Client: The target is a universal stress protein from Chloroflexota.

Target sequence: MFHKILVAVDGSPTSSRAIDAAVDIAKHYNAKLCLLHAFPHVSDLLGTPEYERLLETRMLIGQSLIEAARTQVGDQADVDVQLLEGPPAQAILRVAEEENFDLIVMGSRGHSTLVGLLLGSVSNTVVQRAHCPVLVVH

Starting minibinder: MKEKKIELEDRSGKVVLTGIYTVDDDGKFVYLRVSGFSSDPDAPKRELFFNLEKFPDIKGNYTGESIEKALKKLMREAYESKAQ

In silico complex, binder last:
């Protein structure tokens, strides 16, 4: 059932637990994993060094998050990574559909301070709109 | 919208997964939310969501017991996908 799995990553504890869940599934089916991080668009104020430094900082943070996630997977599964700029829910949905993923795995919340079992805005949007099943890890 | 409960049992009659499915005011099936993937109360909760509007096998008109048979098939496939 699950042979190509997209994992949404943001460095949060729920995201880390989502990686572990995806690895368990991938081991069972010898599935391919893709770890996806999307960071918000950086406002474009052309001609300022501050804009360029902010964009570079966002890229470096995203690269660090993705490499940590790849290290967490280690040799347990066949894994690729993607780092994208853009609204996270839309990035997840687009990649999942265009690259024919058959499962999305994600944390229920990002770095939000929401308490309880409620879905965050990203996970709620993905659950409602995805073309494939979505496993939410709390 | 109305929510209805459905349970997947193993051969011994033990409930192994619980589902909540949603029917809109027009009688269309909207989503299935599946839980119960771990019996360990200390393990993180996991929920599997199916957007039933996106599944071709569910888009047709189903009546009571026939829709639950189709939903149990999805739940069984998900249960068997959980590796240990």
């Amino acid at each position: 059932m699950f042979h190509k799995i997209l994992v949404a990553v943001d460095g949060s504890p729920t995201s880390s637990r989502a990686i572990d869940a995806a690895v368990d599934i991938a081991k069972h089916y010898n599935a391919k994993l893709c770890l996806l991080h999307a960071f918000p668009h950086v406002s474009d104020l052309l001609g300022t060094p501050e804009y360029e430094r902010l964009l570079e900082t966002r890229m470096l943070i995203g690269q660090s998050l993705i490499e940590a996630a790849r290290t967490q997977v280690g040799d347990q599964a066949d894994v690729d990574v993607q780092l994208l700029e853009g609204p996270p829910a839309q990035a997840i949905l687009r990649v999942a559909e265009e690259e024919n993923f058959d499962l999305i795995v994600m944390g229920s919340r990002g770095h939000s301070t929401l308490v309880g079992l409620l879905l965050g805005s990203v996970s709620n949007t993905v659950v409602q709109r995805a073309h494939c099943p979505v496993l939410v890890v709390h | 919208m109305k929510e209805k409960k459905i349970e997947l049992e193993d051969r011994s009659g033990k409930v192994v997964l619980t589902g909540i499915y949603t029917v809109d005011d027009d009688g269309k099936f909207v989503y299935l939310r599946v839980s119960g993937f771990s019996s360990d109360p200390d393990a993180p909760k996991r929920e599997l969501f199916f957007n039933l509007e996106k599944f071709p096998d569910i888009k047709g008109n189903y009546t009571g017991e026939s829709i639950e048979k189709a939903l149990k098939k999805l739940m069984r496939e998900a249960y068997e996908s959980k590796a240990q």

Consultant: Every structure and outcome here is a computer prediction, with nothing measured in a lab.

Client: With that binder as the parent, what does P44I/E47M/L48G do?

Consultant: It gives a far poorer predicted binder, with no reliable placement on the target. In the parent, loop residue Pro44 rests on target Arg17, while strand residue Glu47 hydrogen-bonds to target Val136 and His138, and its neighbour Leu48 covers target Leu135. Glycine could cost both packing and strand rigidity, though its effect isn't isolated.

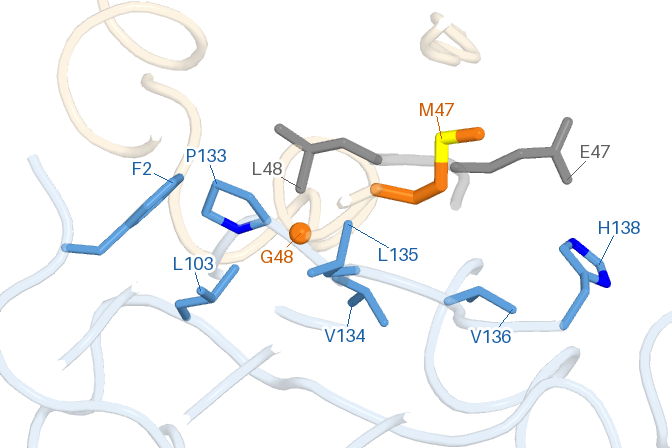
E47M/L48G on the parent's pose near target Leu135, Val136 and His138, with old side chains gray, new ones orange and target residues blue. Each close-up shows one of several predicted models, with close polar atoms joined by dashes; the discussion ignores those that don't recur across predictions.

Client: What about P44Q/R46W/A83Q?

Consultant: This design is a much poorer predicted binder. Binder Trp46 keeps target Ala21 and reaches Leu135 and Val137, but gives up arginine's salt bridge to target Asp24. The two loop glutamines lose touch with target Arg17 and His28, so the added hydrophobic packing apparently fails to cover the losses.

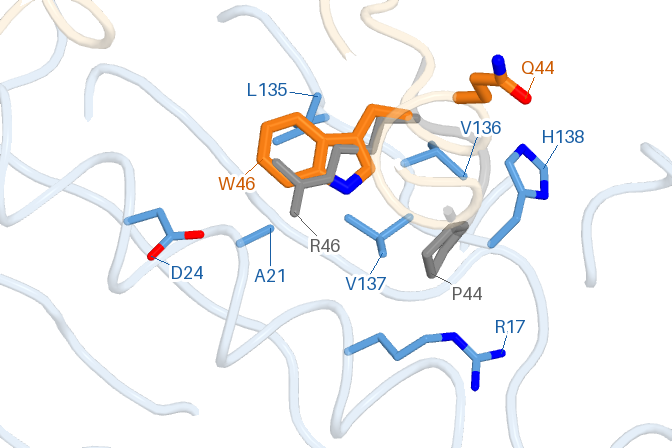
R46W/P44Q beside target Arg17, Ala21, Asp24 and Val137.

Client: And P44L/E47V/E80F?

Consultant: It is a far poorer predicted binder, and its position is uncertain. Valine cannot reproduce binder Glu47's side-chain hydrogen bond to target His138. The parent's helical Glu80 bonds to target His28 through its backbone, so phenylalanine's part is unclear.

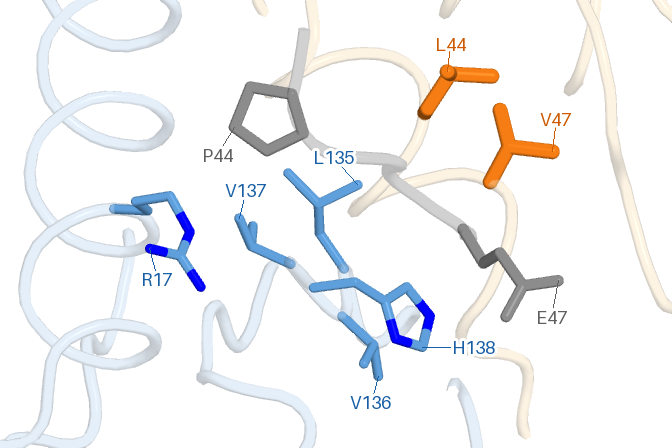
E47V/P44L on the parent's pose, near target Arg17 and His138.

Client: How does K45D/A83E fare?

Consultant: The result is a much poorer predicted binder, without a dependable pose. The parent's loop residues Lys45 and Ala83 lie against target His138 and His28, respectively. Short or charged acidic groups may suit those contacts badly.

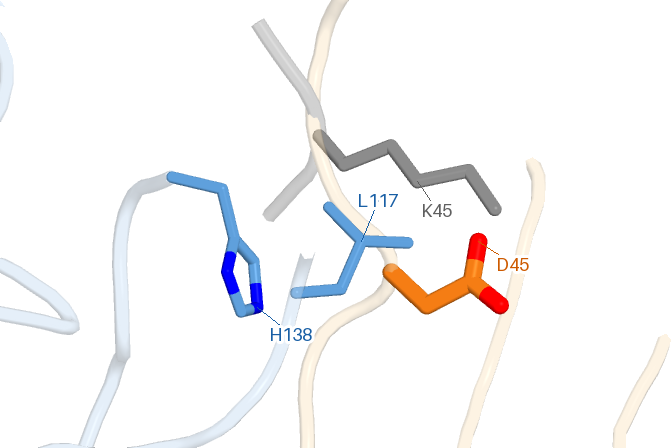
K45D on the parent's pose, by target Leu117 and His138.

Client: What does K45P do alone?

Consultant: It makes a poorer predicted binder. Proline retains both the backbone hydrogen bond and the packing with target His138, and binder Tyr31 gains contact with target Gln128. These contacts don't readily explain the drop.

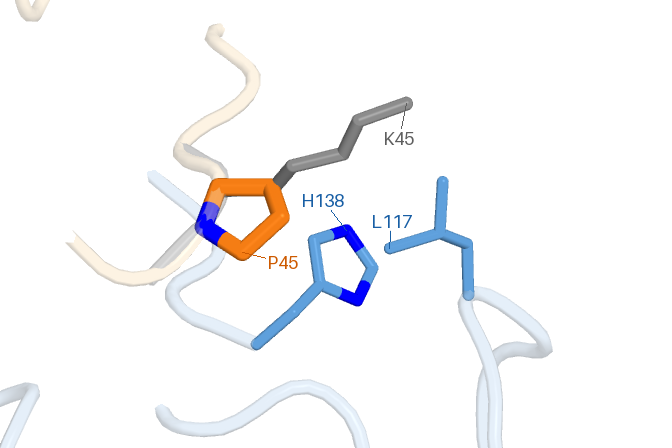
K45P beside target Leu117 and His138.

Client: What happens with E47V/S81T?

Consultant: That design is a far poorer predicted binder and cannot be placed reliably. Valine again removes the carboxylate that bonds to target His138. On the binder's helix, Ser81 sits against target Phe2 and Tyr29, where threonine's extra methyl might crowd the fit.

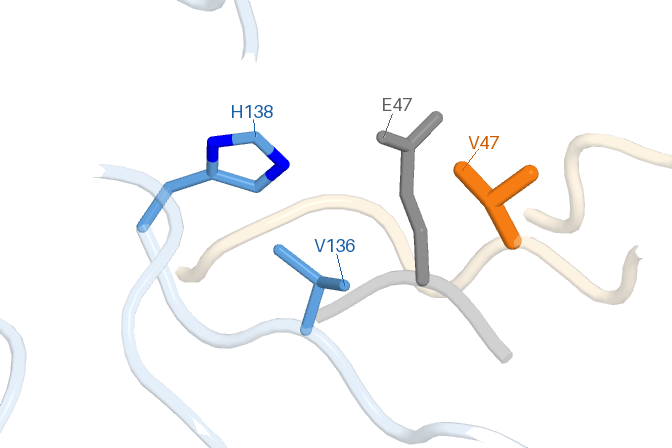
E47V on the parent's pose, near target Val136 and His138.

Client: And E47H/K54H/F55D?

Consultant: It is a much poorer predicted binder, with no trustworthy pose. Besides replacing Glu47, it alters the binder loop where Lys54 meets target His131 and Phe55 meets target Pro133. Aspartate may be a bad partner for that nonpolar ring.

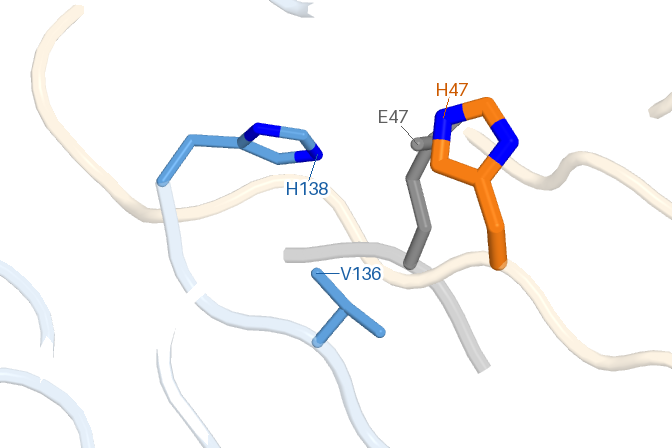
E47H on the parent's pose, by target Val136 and His138.

Client: What do the tryptophans in E47W/F49W do?

Consultant: They make a far poorer predicted binder whose placement is unresolved. Binder Glu47 and Phe49 pair backbone to backbone with target Val136 and Val134, and the phenyl ring lies on target Val127 and Val136. Bulkier rings could push the paired strands apart.

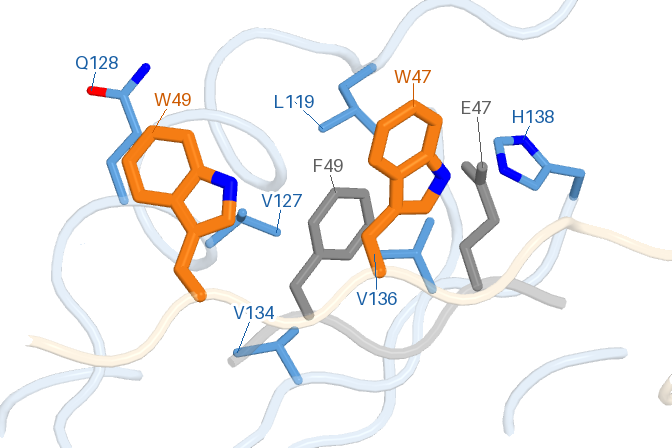
F49W/E47W on the parent's pose, near target Val127, Val134, Val136 and His138.

Client: How about R46F/S81K/A83K?

Consultant: This is a much poorer predicted binder, lacking a reliable pose. Phenylalanine cannot form the salt bridge to target Asp24, and long, charged lysines replace small residues beside target Phe2, Tyr29 and His28. Any of these could contribute.

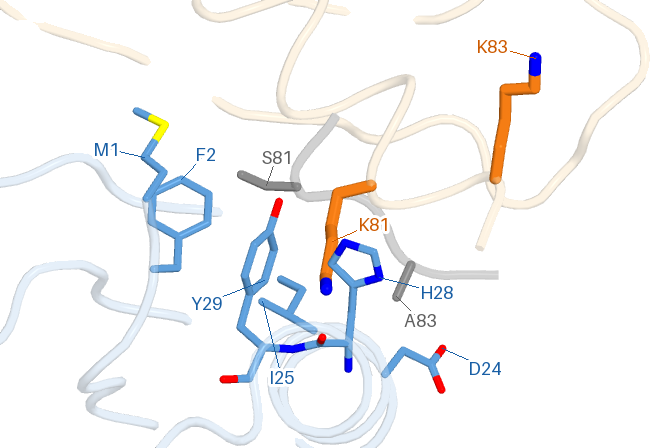
S81K/A83K on the parent's pose, by target Phe2, His28 and Tyr29.

Client: And R46N/E47I/A83K?

Consultant: The design is a far poorer predicted binder, too uncertain in position to assign new contacts. The binder strand loses the charged groups that engage target Asp24 and His138, while lysine replaces the alanine against target His28. Their effects can't be separated.

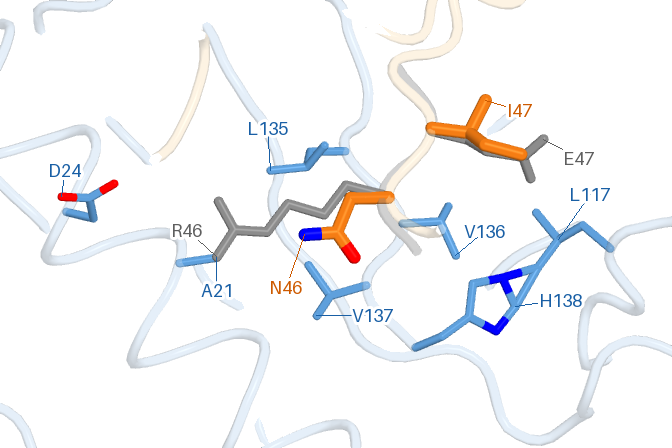
E47I/R46N with target Asp24, Val136 and His138.

Client: What comes of F49L/N51L/E80L?

Consultant: A much poorer predicted binder, again with no settled placement. Binder Leu49 offers less surface than phenylalanine to target Val127 and Val136. Binder Leu51 lacks the amide with which asparagine bonds to the backbone of target Gln128.

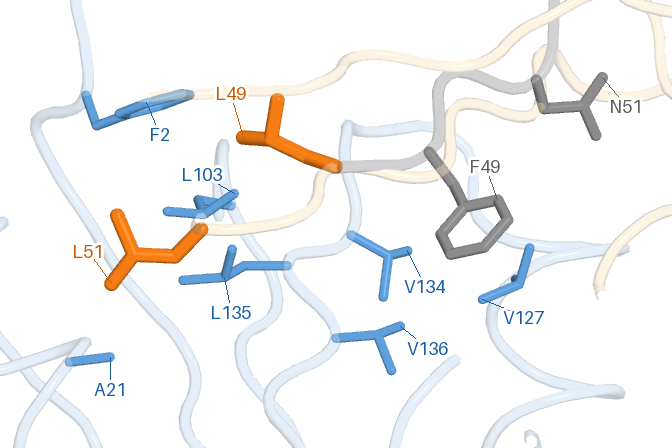
F49L/N51L with target Val127, Val134 and Val136.

Client: And N51F by itself?

Consultant: That single substitution gives a far poorer predicted binder, with no dependable pose. A phenyl ring cannot make asparagine's hydrogen bond to target Gln128 and needs more room. I infer that this strand position suits a compact amide.

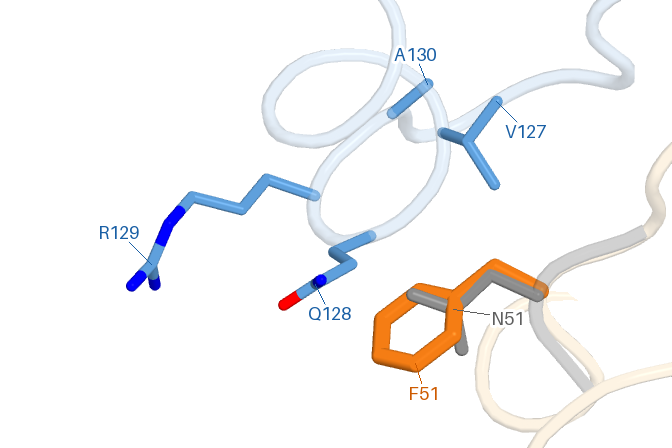
N51F with target Val127, Gln128 and Ala130.

Client: What does F55V/K82L do?

Consultant: It is a far better predicted binder and becomes the parent. On the binder's helix, Lys82 has no lasting target contact, whereas Leu82 nestles against target Phe2 and Ile25. Binder Val55 lets go of target Pro133, and binder Arg46 trades target Ala21 and the Asp24 salt bridge for Val137. Leucine's hydrophobic packing plausibly drives the gain, but neither substitution appears alone.

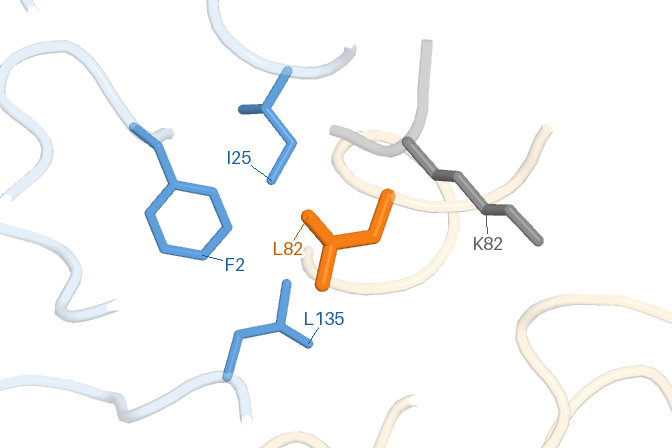
K82L beside target Phe2, Ile25 and Leu135.

Client: From that parent, how does E47D/N51T/L82F fare?

Consultant: It is a much poorer predicted binder, with uncertain placement. Aspartate and threonine stay polar but may not reach target His138 and Gln128. Phenylalanine might also overfill leucine's space beside target Phe2 and Ile25.

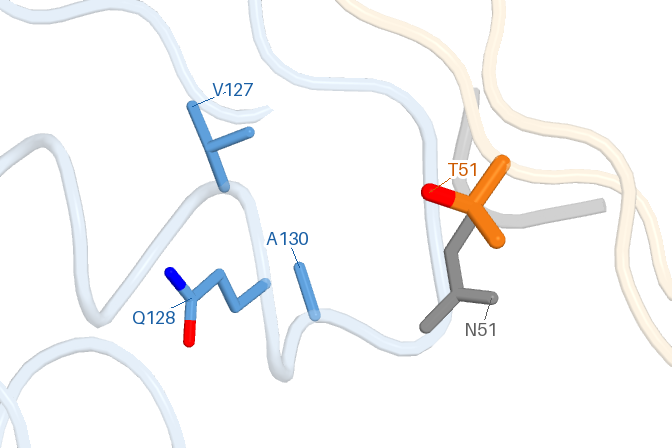
N51T on the parent's pose, near target Val127, Gln128 and Ala130.

Client: What about P44V/E47D/L48G?

Consultant: These make a far poorer predicted binder with no reliable pose. Glycine removes the leucine side chain lying on target Pro133 and Leu135, aspartate shortens the reach toward target His138, and valine replaces the rigid proline at target Arg17. Together they may loosen the strand pairing.

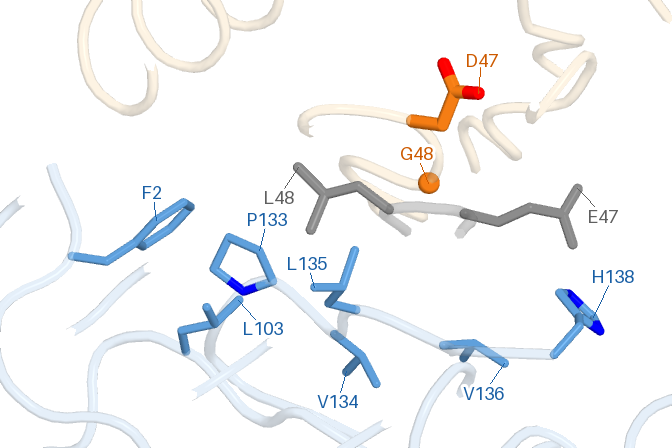
L48G/E47D on the parent's pose, by target Pro133, Leu135 and His138.

Client: And R46L/V55I/S66E?

Consultant: This design is a better predicted binder, so all three substitutions carry forward. Binder Arg46, already without its salt bridge, touches target Leu135 and Val137, and Leu46 keeps only the latter. An uncharged side chain may suit that nonpolar patch. Binder positions 55 and 66 make no persistent target contact before or after, though indirect effects remain possible.

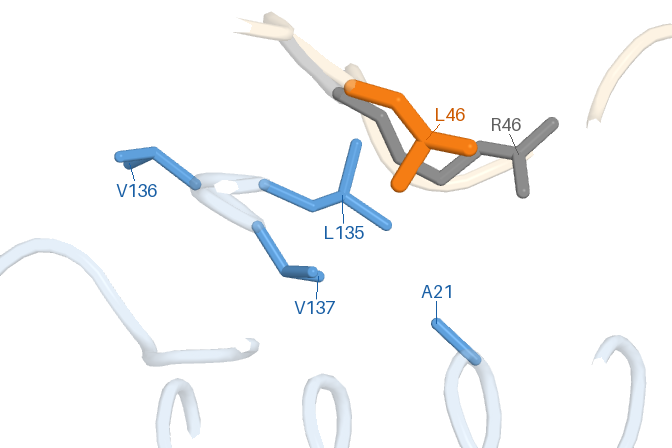
R46L near target Ala21, Leu135 and Val137.

Client: What does Y31Q change?

Consultant: It yields a better predicted binder and the new parent. Tyr31, on another binder strand, leans on target Gln128 and hydrogen-bonds to its backbone, whereas Gln31 only grazes target Val127. Reduced contact doesn't explain the gain, though the ring may have been an awkward fit.

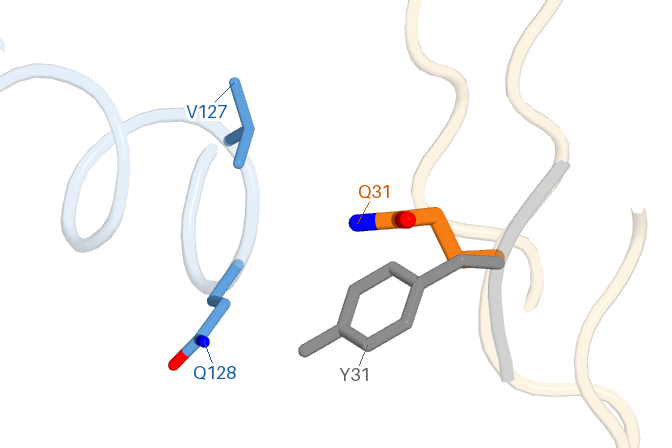
Y31Q beside target Val127 and Gln128.

Client: And L46Y/S81Y?

Consultant: It is a comparable predicted binder, so the parent stays. Binder Tyr46 adds target Ala21 and Leu135 to the Val137 contact. Binder Tyr81 keeps serine's packing on target Phe2 and Tyr29, loses the hydrogen bond to the latter, and touches and bonds to target Met1. The extra contact brings no clear net benefit.

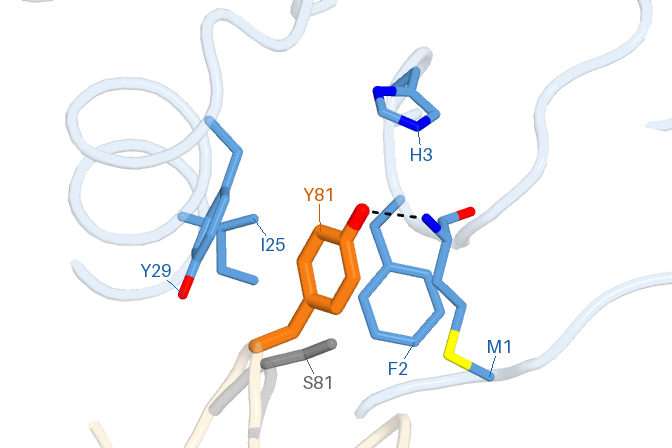
S81Y with target Met1, Phe2 and Tyr29.

Client: Which design is best overall?

Consultant: The one carrying Y31Q/R46L/F55I/S66E/K82L, a far better predicted binder than the start, with a confidently modelled interface.

Its sequence: MKEKKIELEDRSGKVVLTGIYTVDDDGKFVQLRVSGFSSDPDAPKLELFFNLEKIPDIKGNYTGEEIEKALKKLMREAYESLAQ

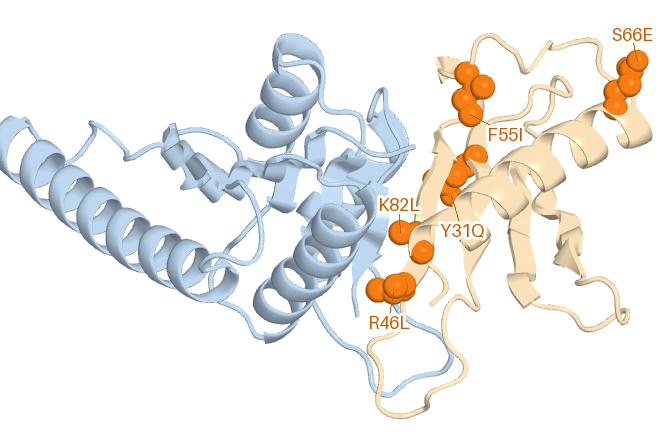
The whole final complex, with the target pale blue, the binder pale orange and side chains that differ from the start as orange spheres.

Client: So what does this target want from a binder?

Consultant: The predictions favor a binder strand paired with target Val134 and Val136. Its hydrophobic side chains cover the target: Leu46 on Val137, Leu48 on Leu135, Phe49 on Val127 and Val136, and Phe50 on Met1 and Pro133. Binder Glu47 and Asn51 supply polar anchors, to target His138 and the backbone of target Gln128 and Ala130, respectively.

On the binder's helix, they favor Leu82 against target Phe2 and Ile25, with a small Ser81 sufficient beside target Tyr29. Glutamine is preferred to tyrosine at binder position 31.

The clearest substitutions to avoid are N51F and, less severely, K45P. Every design replacing binder Pro44, Glu47, Leu48 or Phe49 is also a far poorer predicted binder, although always alongside other substitutions, so keeping those residues is the cautious choice.